Designing a minibinder against a DUF336 protein

A tryptophan stood out at this site, its broad ring offering both a packing surface and a hydrogen bond donor. It belonged to a helix of the target, a DUF336-domain-containing protein from the yeast family Debaryomycetaceae. All structures and binding effects described here came from computation, not measurement.

Target sequence: MTDWYNQTLSQLDDLEYIELPQFQVDTAWTIGNHARDIAVSEFASKSVVIDIRLTSGHVLFHTVTGSGATFDNDEWVRRKAQTVFRFGKSSFYWGQKLRLKGNTLEQNNYISEENYATHGGSIPIRVKGVTGVVGALTISGLAQEQDHELALKVLGKFA

Starting binder, 65 residues: MLQIEKVMARAGLTPEQMLALSDREFHRVLRRYGMRGIPDDPDHPYAQTDMAYLREQARKVLAAQ

Computed backbone of the complex, before any changes:
């Protein structure tokens, strides 16, 4: 496990940057199922939510690995992904930024935490040759650094 | 200024007093005085990781005095 809480923002940028060669509906299916396979294998005692959505909020993949997942997990997924879409950085990156600066999200960015979350587990999806973030891969249900590391491990396989 | 230092200042607590709180009380102080994004349920995994991090930061503040 990477020591996520001791990373500088520059170190996080280096660790988290992933570009895919392409991203389509079938790509989302493949990535989502790979995430599910790892979650079932490595976190069998946990209920994990896996979500892939476009910046518009359109959901391409959404699944759960256990009956312990609830609608609360889905709201955490939506809020973490919104942070990615607004800021172009992972939800963990923004959490680390706030920890290092000692600010709340509202104090730093003047936005409501109702629609955003800065806990780890949502990462941007980028495509080679396309400007900007096109979607997010989001994991919910583990410790926040485990959600974050799983998302990076999964997406990085398809870079 | 560290996030935990801001919380302690707003709550009027020393690092020793903050670290003496139970998890339930620690969570309540975080929710009230600075971490509105922490989950409502103190047993939520994200609340647990937020609290663990901030307890460690409070220990560092105490050790530096």
């Amino acid at each position: 496990m990477t020591d996520w809480y001791n990373q500088t923002l520059s170190q996080l940028d280096d660790l988290e940057y992933i570009e895919l060669p392409q991203f389509q509906v079938d790509t989302a299916w493949t990535i989502g199922n790979h995430a599910r396979d790892i979650a079932v294998s490595e976190f069998a005692s946990k209920s994990v939510v896996i979500d892939i959505r476009l910046t518009s909020g359109h959901v391409l993949f959404h699944t759960v690995t256990g009956s312990g997942a609830t609608f609360d997990n889905d709201e955490w997924v939506r809020r973490k992904a919104q942070t990615v879409f607004r800021f172009g950085k992972s939800s963990f990156y923004w959490g680390q930024k706030l920890r290092l600066k000692g600010n709340t999200l509202e104090q730093n960015n003047y936005i409501s935490e109702e629609n955003y979350a800065t806990h780890g587990g949502s990462i941007p999806i980028r495509v080679k040759g396309v400007t900007g973030v096109v979607g997010a891969l989001t994991i919910s249900g583990l410790a926040q650094e485990q959600d974050h590391e799983l998302a990076l491990k999964v997406l990085g396989k398809f870079a | 200024m560290l996030q935990i230092e801001k919380v302690m200042a707003r709550a009027g607590l020393t690092p020793e007093q903050m670290l003496a709180l139970s998890d339930r009380e620690f969570h309540r102080v975080l929710r009230r005085y600075g971490m509105r994004g922490i989950p409502d349920d103190p047993d939520h995994p994200y609340a647990q990781t937020d609290m663990a991090y901030l307890r460690e930061q409070a220990r560092k503040v105490l050790a530096a005095q």

In the starting model, the binder's first helix met the target's loop at Gly102 and Asn103, and binder Pro39 lay against that tryptophan, Trp76. The binder's fourth helix faced the target's Tyr5, His119 and Gln144. Each candidate was made by changing the current lead, the best design up to that point, and was compared with it.

1. Arginine 10 to phenylalanine with threonine 49 to valine sent predicted binding down from the starting design. Binder Arg10, in the first helix, had only grazed target Gln107, whereas Thr49, in the fourth, had packed against target Ala143 and hydrogen-bonded to Gln144. Valine has threonine's shape without its hydroxyl, a plausible cost, but the candidate gave no reliable bound structure to confirm this.

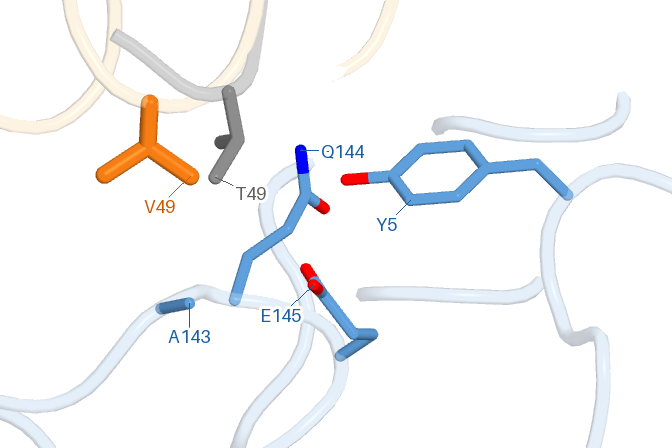
Threonine 49 to valine near target Ala143 and Gln144, with the old side chain gray, the new one orange and target residues blue. Each close-up shows one of several predicted models, with close polar atoms joined by dashes; the description keeps to bonds found in a majority of the models.

2. Predicted binding for lysine 6 to tyrosine with proline 39 to phenylalanine seemed weaker than for the current lead. Binder Lys6 had hydrogen-bonded to the target's Gly102 backbone and Asn103, while Pro39, in a loop, had rested on target Trp76. The aromatic replacements may have disturbed either site, though the model left their placement uncertain.

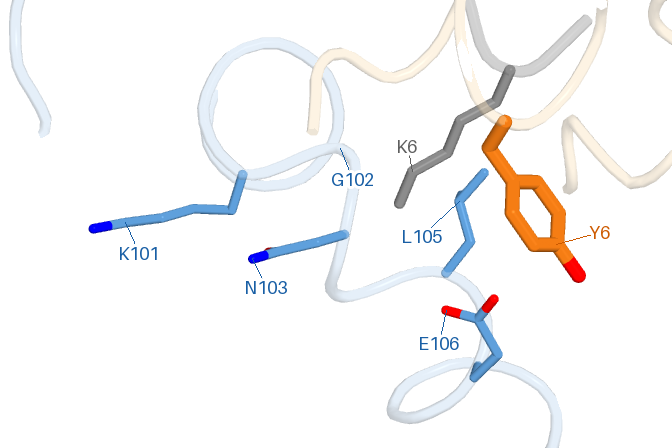
Lysine 6 to tyrosine near target Lys101, Gly102 and Asn103.

3. The computed effect of leucine 2 to isoleucine with glycine 34 to alanine was detrimental. These binder loop residues had merely brushed target Gly102 and Thr104, respectively. No dependable complex emerged, and such faint contacts did not explain the loss.

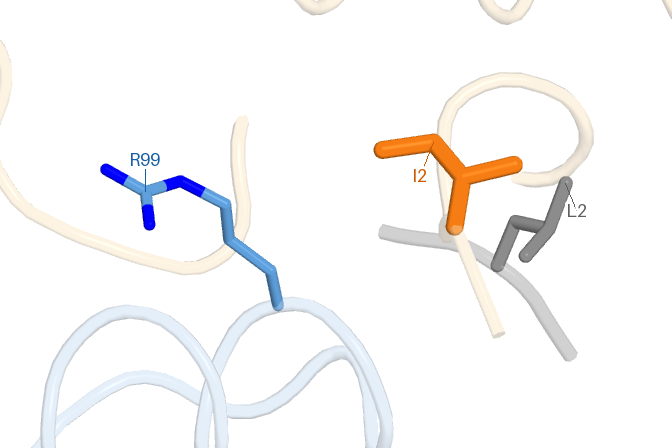
Leucine 2 to isoleucine near target Arg99.

4. Modeling suggested that, with lysine 6 to methionine and tyrosine 46 to phenylalanine, the binder lost much of its affinity. Its Tyr46, in the fourth helix, had nestled among target Trp76, His119, Ala143 and Gln144, hydrogen-bonding to Lys80 and Asp147. Phenylalanine lacks the hydroxyl for such bonds, just as methionine lacks lysine's amine. Either omission could have mattered, and the binding mode was unresolved.

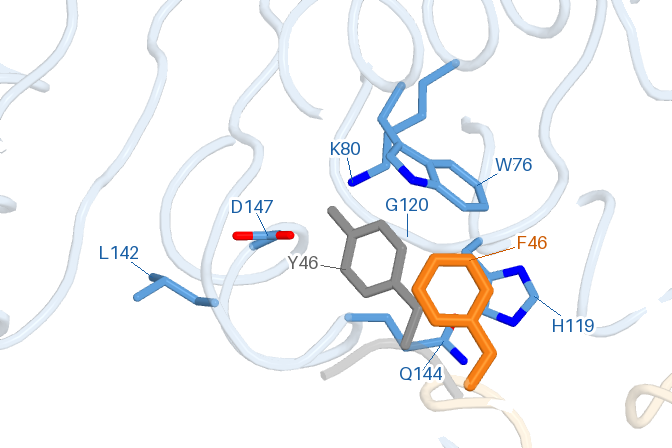
Tyrosine 46 to phenylalanine among target Trp76, Lys80, His119 and Asp147.

5. With tyrosine 46 to alanine and tyrosine 53 to glutamine, the binder was expected to hold the target more loosely. Alanine removed the ring as well as the hydroxyl at binder position 46. Further along that helix, Tyr53 had leaned on target Tyr5 and Arg99. Lost packing was a reasonable suspect, but the candidate could not be placed with confidence.

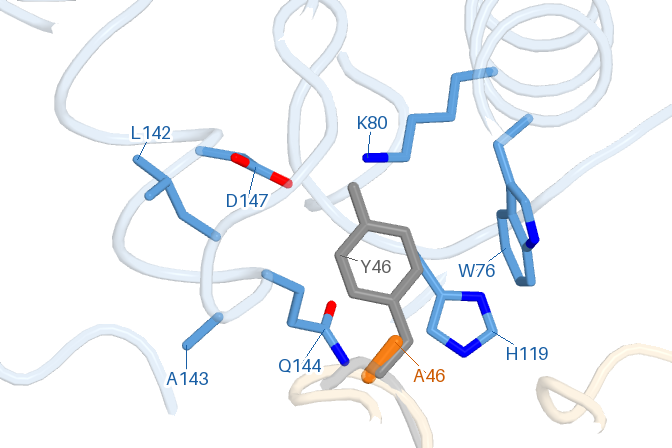
Tyrosine 46 to alanine among target Trp76, Lys80, His119 and Gln144.

6. Glutamine 3 to leucine registered as favorable for predicted binding. Binder Gln3, in the first helix, had packed only against target Gly102. Leucine also reached target Leu98 and Arg99, and its backbone hydrogen-bonded to that of Arg99. Elsewhere, binder Leu2 settled against target Leu100, and binder His44 hydrogen-bonded to Trp76. Leucine probably suited the nonpolar surface of a leucine and an arginine's carbon chain. This candidate became the current lead.

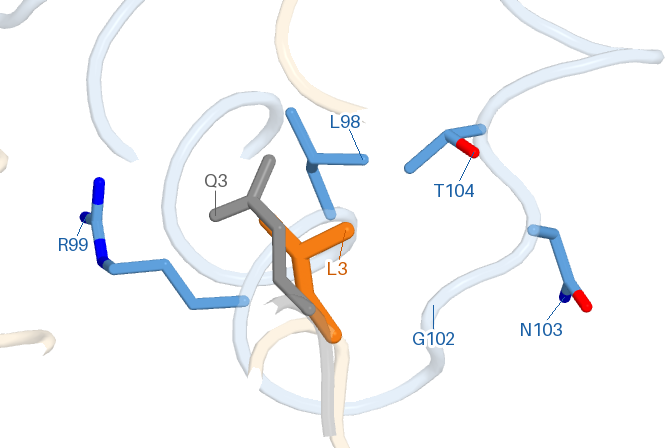
Glutamine 3 to leucine beside target Leu98, Arg99 and Gly102.

7. Isoleucine 38 to leucine with tyrosine 53 to tryptophan brought predicted binding far down. Binder Ile38, in a loop, had scarcely reached target His119, and Tyr53 had packed against target Tyr5. The larger ring may have been hard to accommodate, but without a trustworthy structure neither change could be singled out.

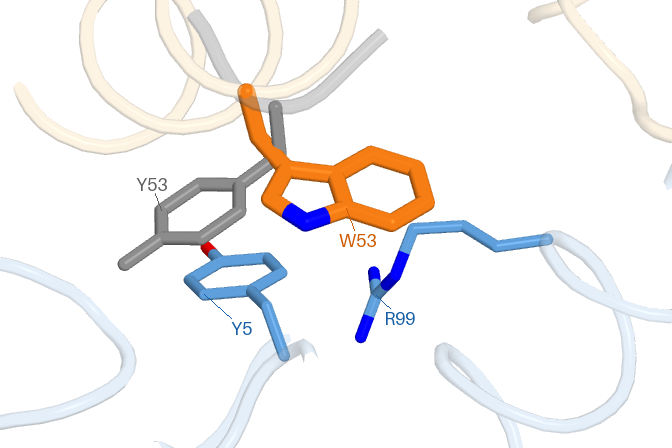
Tyrosine 53 to tryptophan near target Tyr5 and Arg99.

8. Modeled binding for leucine 3 to isoleucine with tyrosine 46 to arginine appeared far weaker than for the current lead. Isoleucine branches nearer the backbone and may have fitted poorly against target Leu98 and Arg99. Arginine could in principle pair with target Asp147, but it gave up the binder's aromatic ring and brought positive charge toward target Lys80. No convincing arrangement was found to test either idea.

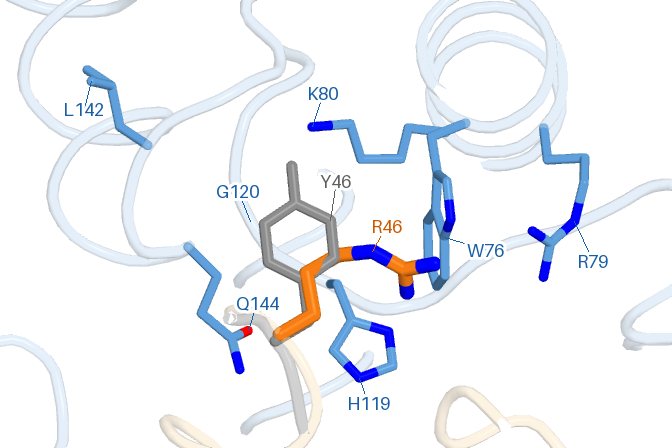
Tyrosine 46 to arginine, laid onto the earlier design's pose, near target Trp76, Arg79 and Lys80.

9. The predicted effect of arginine 10 to histidine with tyrosine 53 to phenylalanine was unfavorable. Binder position 10 had no lasting contact before or after. Phe53 kept the packing on target Tyr5 and added Arg99, which also formed a salt bridge with binder Asp50. However, binder Leu2 left target Leu100, and Leu3 lost its backbone bond to Arg99. Those losses may have outweighed the gains.

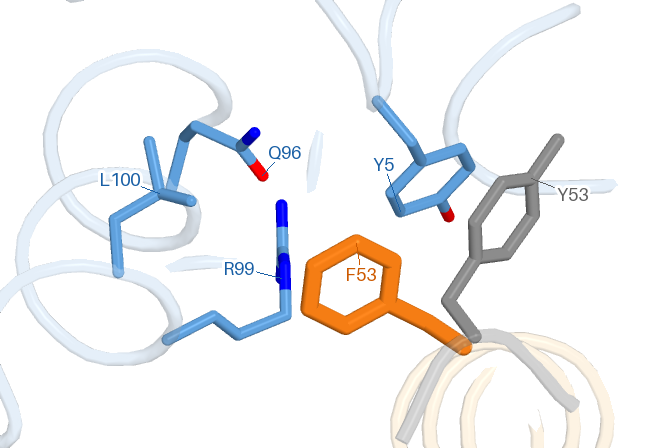
Tyrosine 53 to phenylalanine near target Tyr5, Arg99 and Leu100.

10. Modeling indicated that, upon changing arginine 31 to lysine, the binder gained affinity. Both positively charged side chains, in the binder's third helix, only skimmed target Glu113, and the hydrogen bond from binder His44 to target Trp76 disappeared. The contacts did not account for the improvement. Lys31 was carried forward.

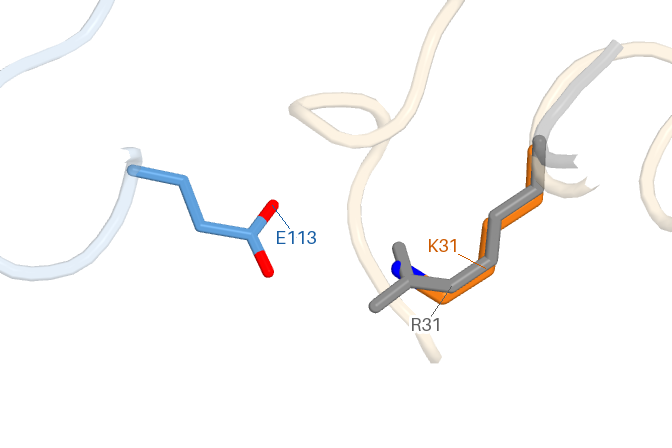
Arginine 31 to lysine near target Glu113.

11. Given arginine 36 to lysine and threonine 49 to isoleucine, the binder was predicted to bind far more loosely. Its loop residue Arg36 had formed a salt bridge with target Glu106, which the shorter lysine might not preserve. Isoleucine, like valine earlier, lacked a hydroxyl for target Gln144. With no credible bound model, the causes remained entangled.

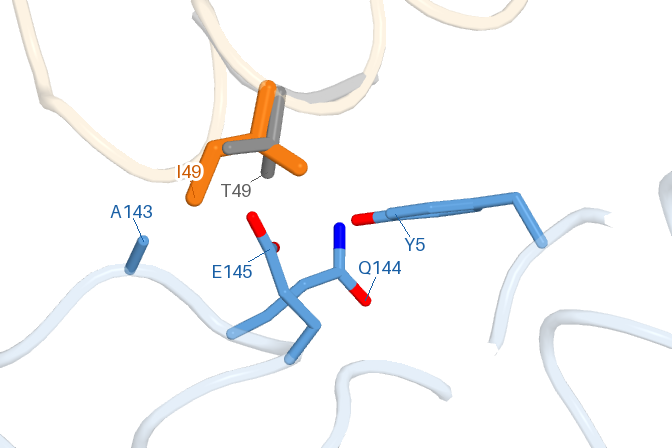
Threonine 49 to isoleucine, laid onto the earlier design's pose, near target Ala143 and Gln144.

12. Tyrosine 53 to glutamate with glutamate 56 to arginine came out as strongly favorable for computed binding. Binder Glu53 still packed on target Tyr5, while Leu54 took over the contact with target Arg99. Binder Glu56 had lacked a steady partner, but the longer Arg56 hydrogen-bonded to target Asn6. Binder His44 also regained its bond to Trp76. Both changes entered the current lead, their separate contributions unknown.

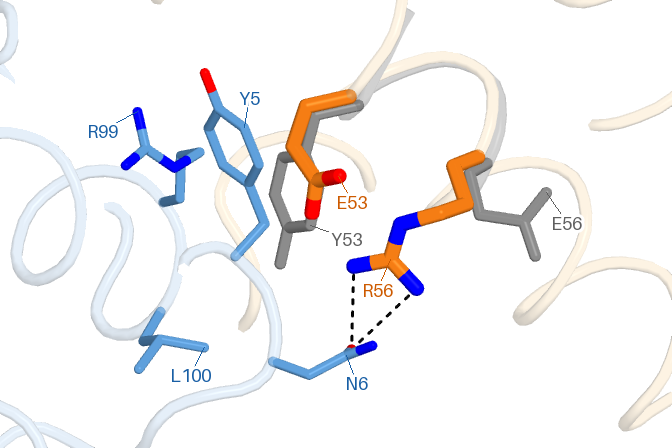
Tyrosine 53 to glutamate and glutamate 56 to arginine near target Tyr5, Asn6 and Arg99.

13. Lysine 6 to glutamate with threonine 49 to serine moved predicted binding up. Binder Glu6 gave up lysine's contacts with target Gly102, instead packing on Asn103 and hydrogen-bonding to its backbone and side chain. Binder Ser49 lost the packing on target Ala143 but kept the bond to Gln144. The backbones of binder Met1 and Gly34 gained bonds to target Gly102 and Asn103, respectively, while His44 lost its bond again. The richer network around the target loop may have helped, and both changes were kept.

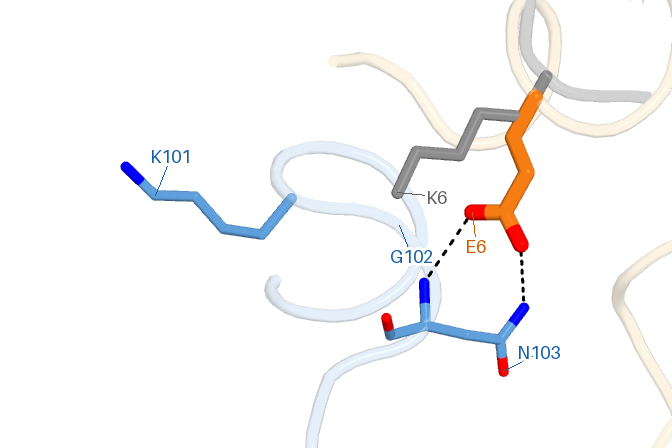
Lysine 6 to glutamate beside target Lys101, Gly102 and Asn103.

14. Predicted binding for glutamate 53 to tyrosine looked far weaker than for the current lead. The restored ring packed on target Tyr5 and Arg99, and binder Arg10 met target Leu105. Yet binder Leu3 left target Gly102, and Glu6 and Gly34 each lost a bond to target Asn103. This lone reversal showed that glutamate was preferred in this background, perhaps because the ring shifted the binder away from the target loop.

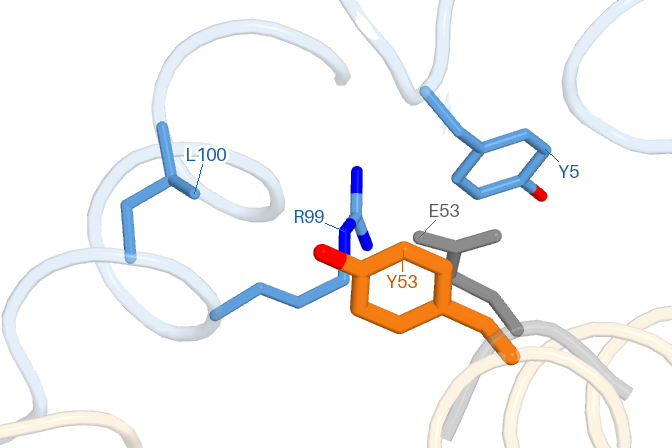
Glutamate 53 to tyrosine near target Tyr5, Arg99 and Leu100.

15. The modeled effect of glutamate 53 to arginine with arginine 56 to phenylalanine was severely detrimental. Binder position 53, which had packed on target Tyr5, now carried positive charge near target Arg99, and phenylalanine could not replace Arg56's hydrogen bond to target Asn6. Both explanations were tentative, since the complex could not be modeled reliably.

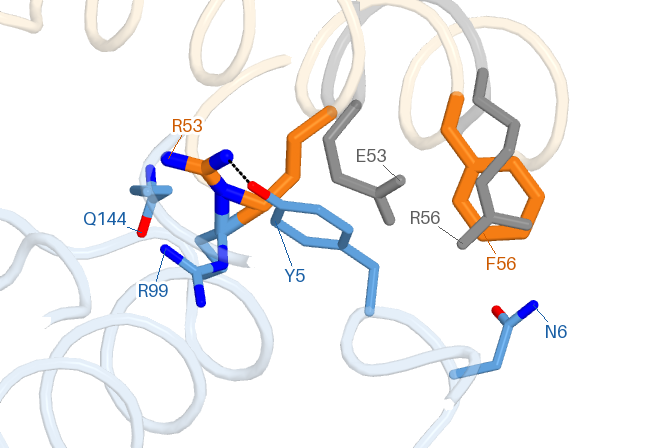
Glutamate 53 to arginine and arginine 56 to phenylalanine near target Tyr5, Asn6 and Arg99.

16. Modeling suggested that, with methionine 35 to glycine, the binder lost considerable affinity. Its loop residue Met35 had packed on target Leu98, whereas glycine only grazed Thr104. Binder Leu3, Gly34 and Leu54 also lost contacts with target Leu98, Asn103 and Arg99, respectively. Bonds from binder Gly37 to target Glu113 and from His44 to Trp76 did not compensate. Methionine probably both covered a nonpolar patch and steadied its neighbors.

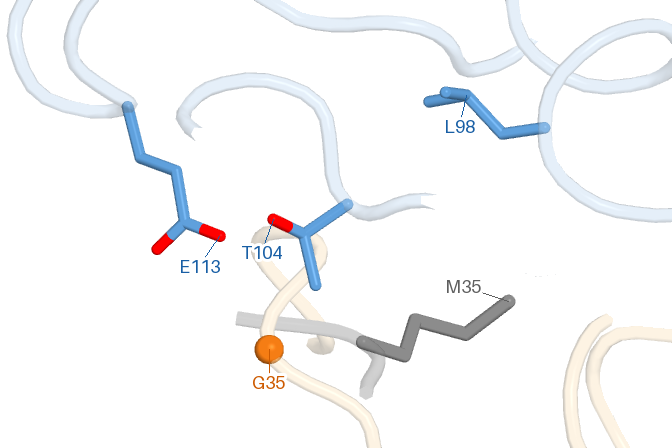
Methionine 35 to glycine near target Leu98, Thr104 and Glu113.

The best design was candidate 13, which carried Leu3, Glu6, Lys31, Ser49, Glu53 and Arg56. Its interface was modeled with confidence, and its predicted binding was far better than that of the starting design.

Final binder: MLLIEEVMARAGLTPEQMLALSDREFHRVLKRYGMRGIPDDPDHPYAQSDMAELRRQARKVLAAQ

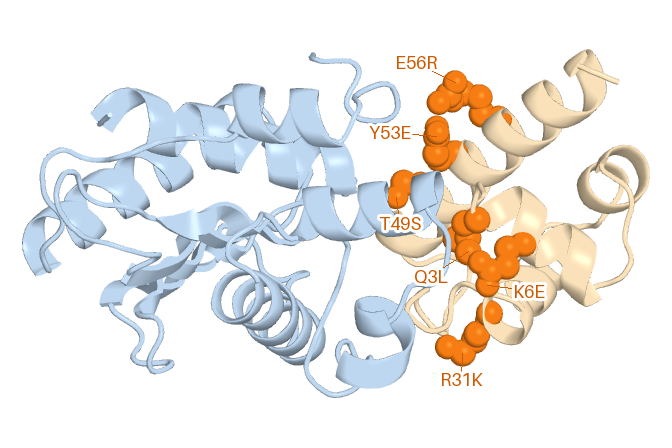
The final complex, with the target pale blue, the binder pale orange and side chains that differ from the start as orange spheres.

On the strength of single changes, the predictions favored nonpolar side chains against target Leu98, namely binder Leu3 and Met35, and glutamate over tyrosine at binder position 53, beside target Tyr5. They also preferred Lys31, for unclear reasons.

Less directly, through paired changes, they favored binder Tyr46, with its ring against target Trp76 and hydrogen bonds to Lys80 and Asp147. They likewise pointed to polar partners: binder Glu6 for target Asn103, a small hydroxyl side chain at 49 for Gln144, and Arg56 for Asn6. Binder Asp50, never varied, hydrogen-bonded to target His119 and Gln144, while Arg36 ended in a salt bridge with target Glu113.

The predictions argued against stripping the side chain from binder position 35 or putting an aromatic ring at 53 and, more tentatively, against replacing Tyr46 or making 6 or 49 nonpolar. New contacts tended not to pay when the binder's hold on the target stretch from Leu98 to Asn103 loosened.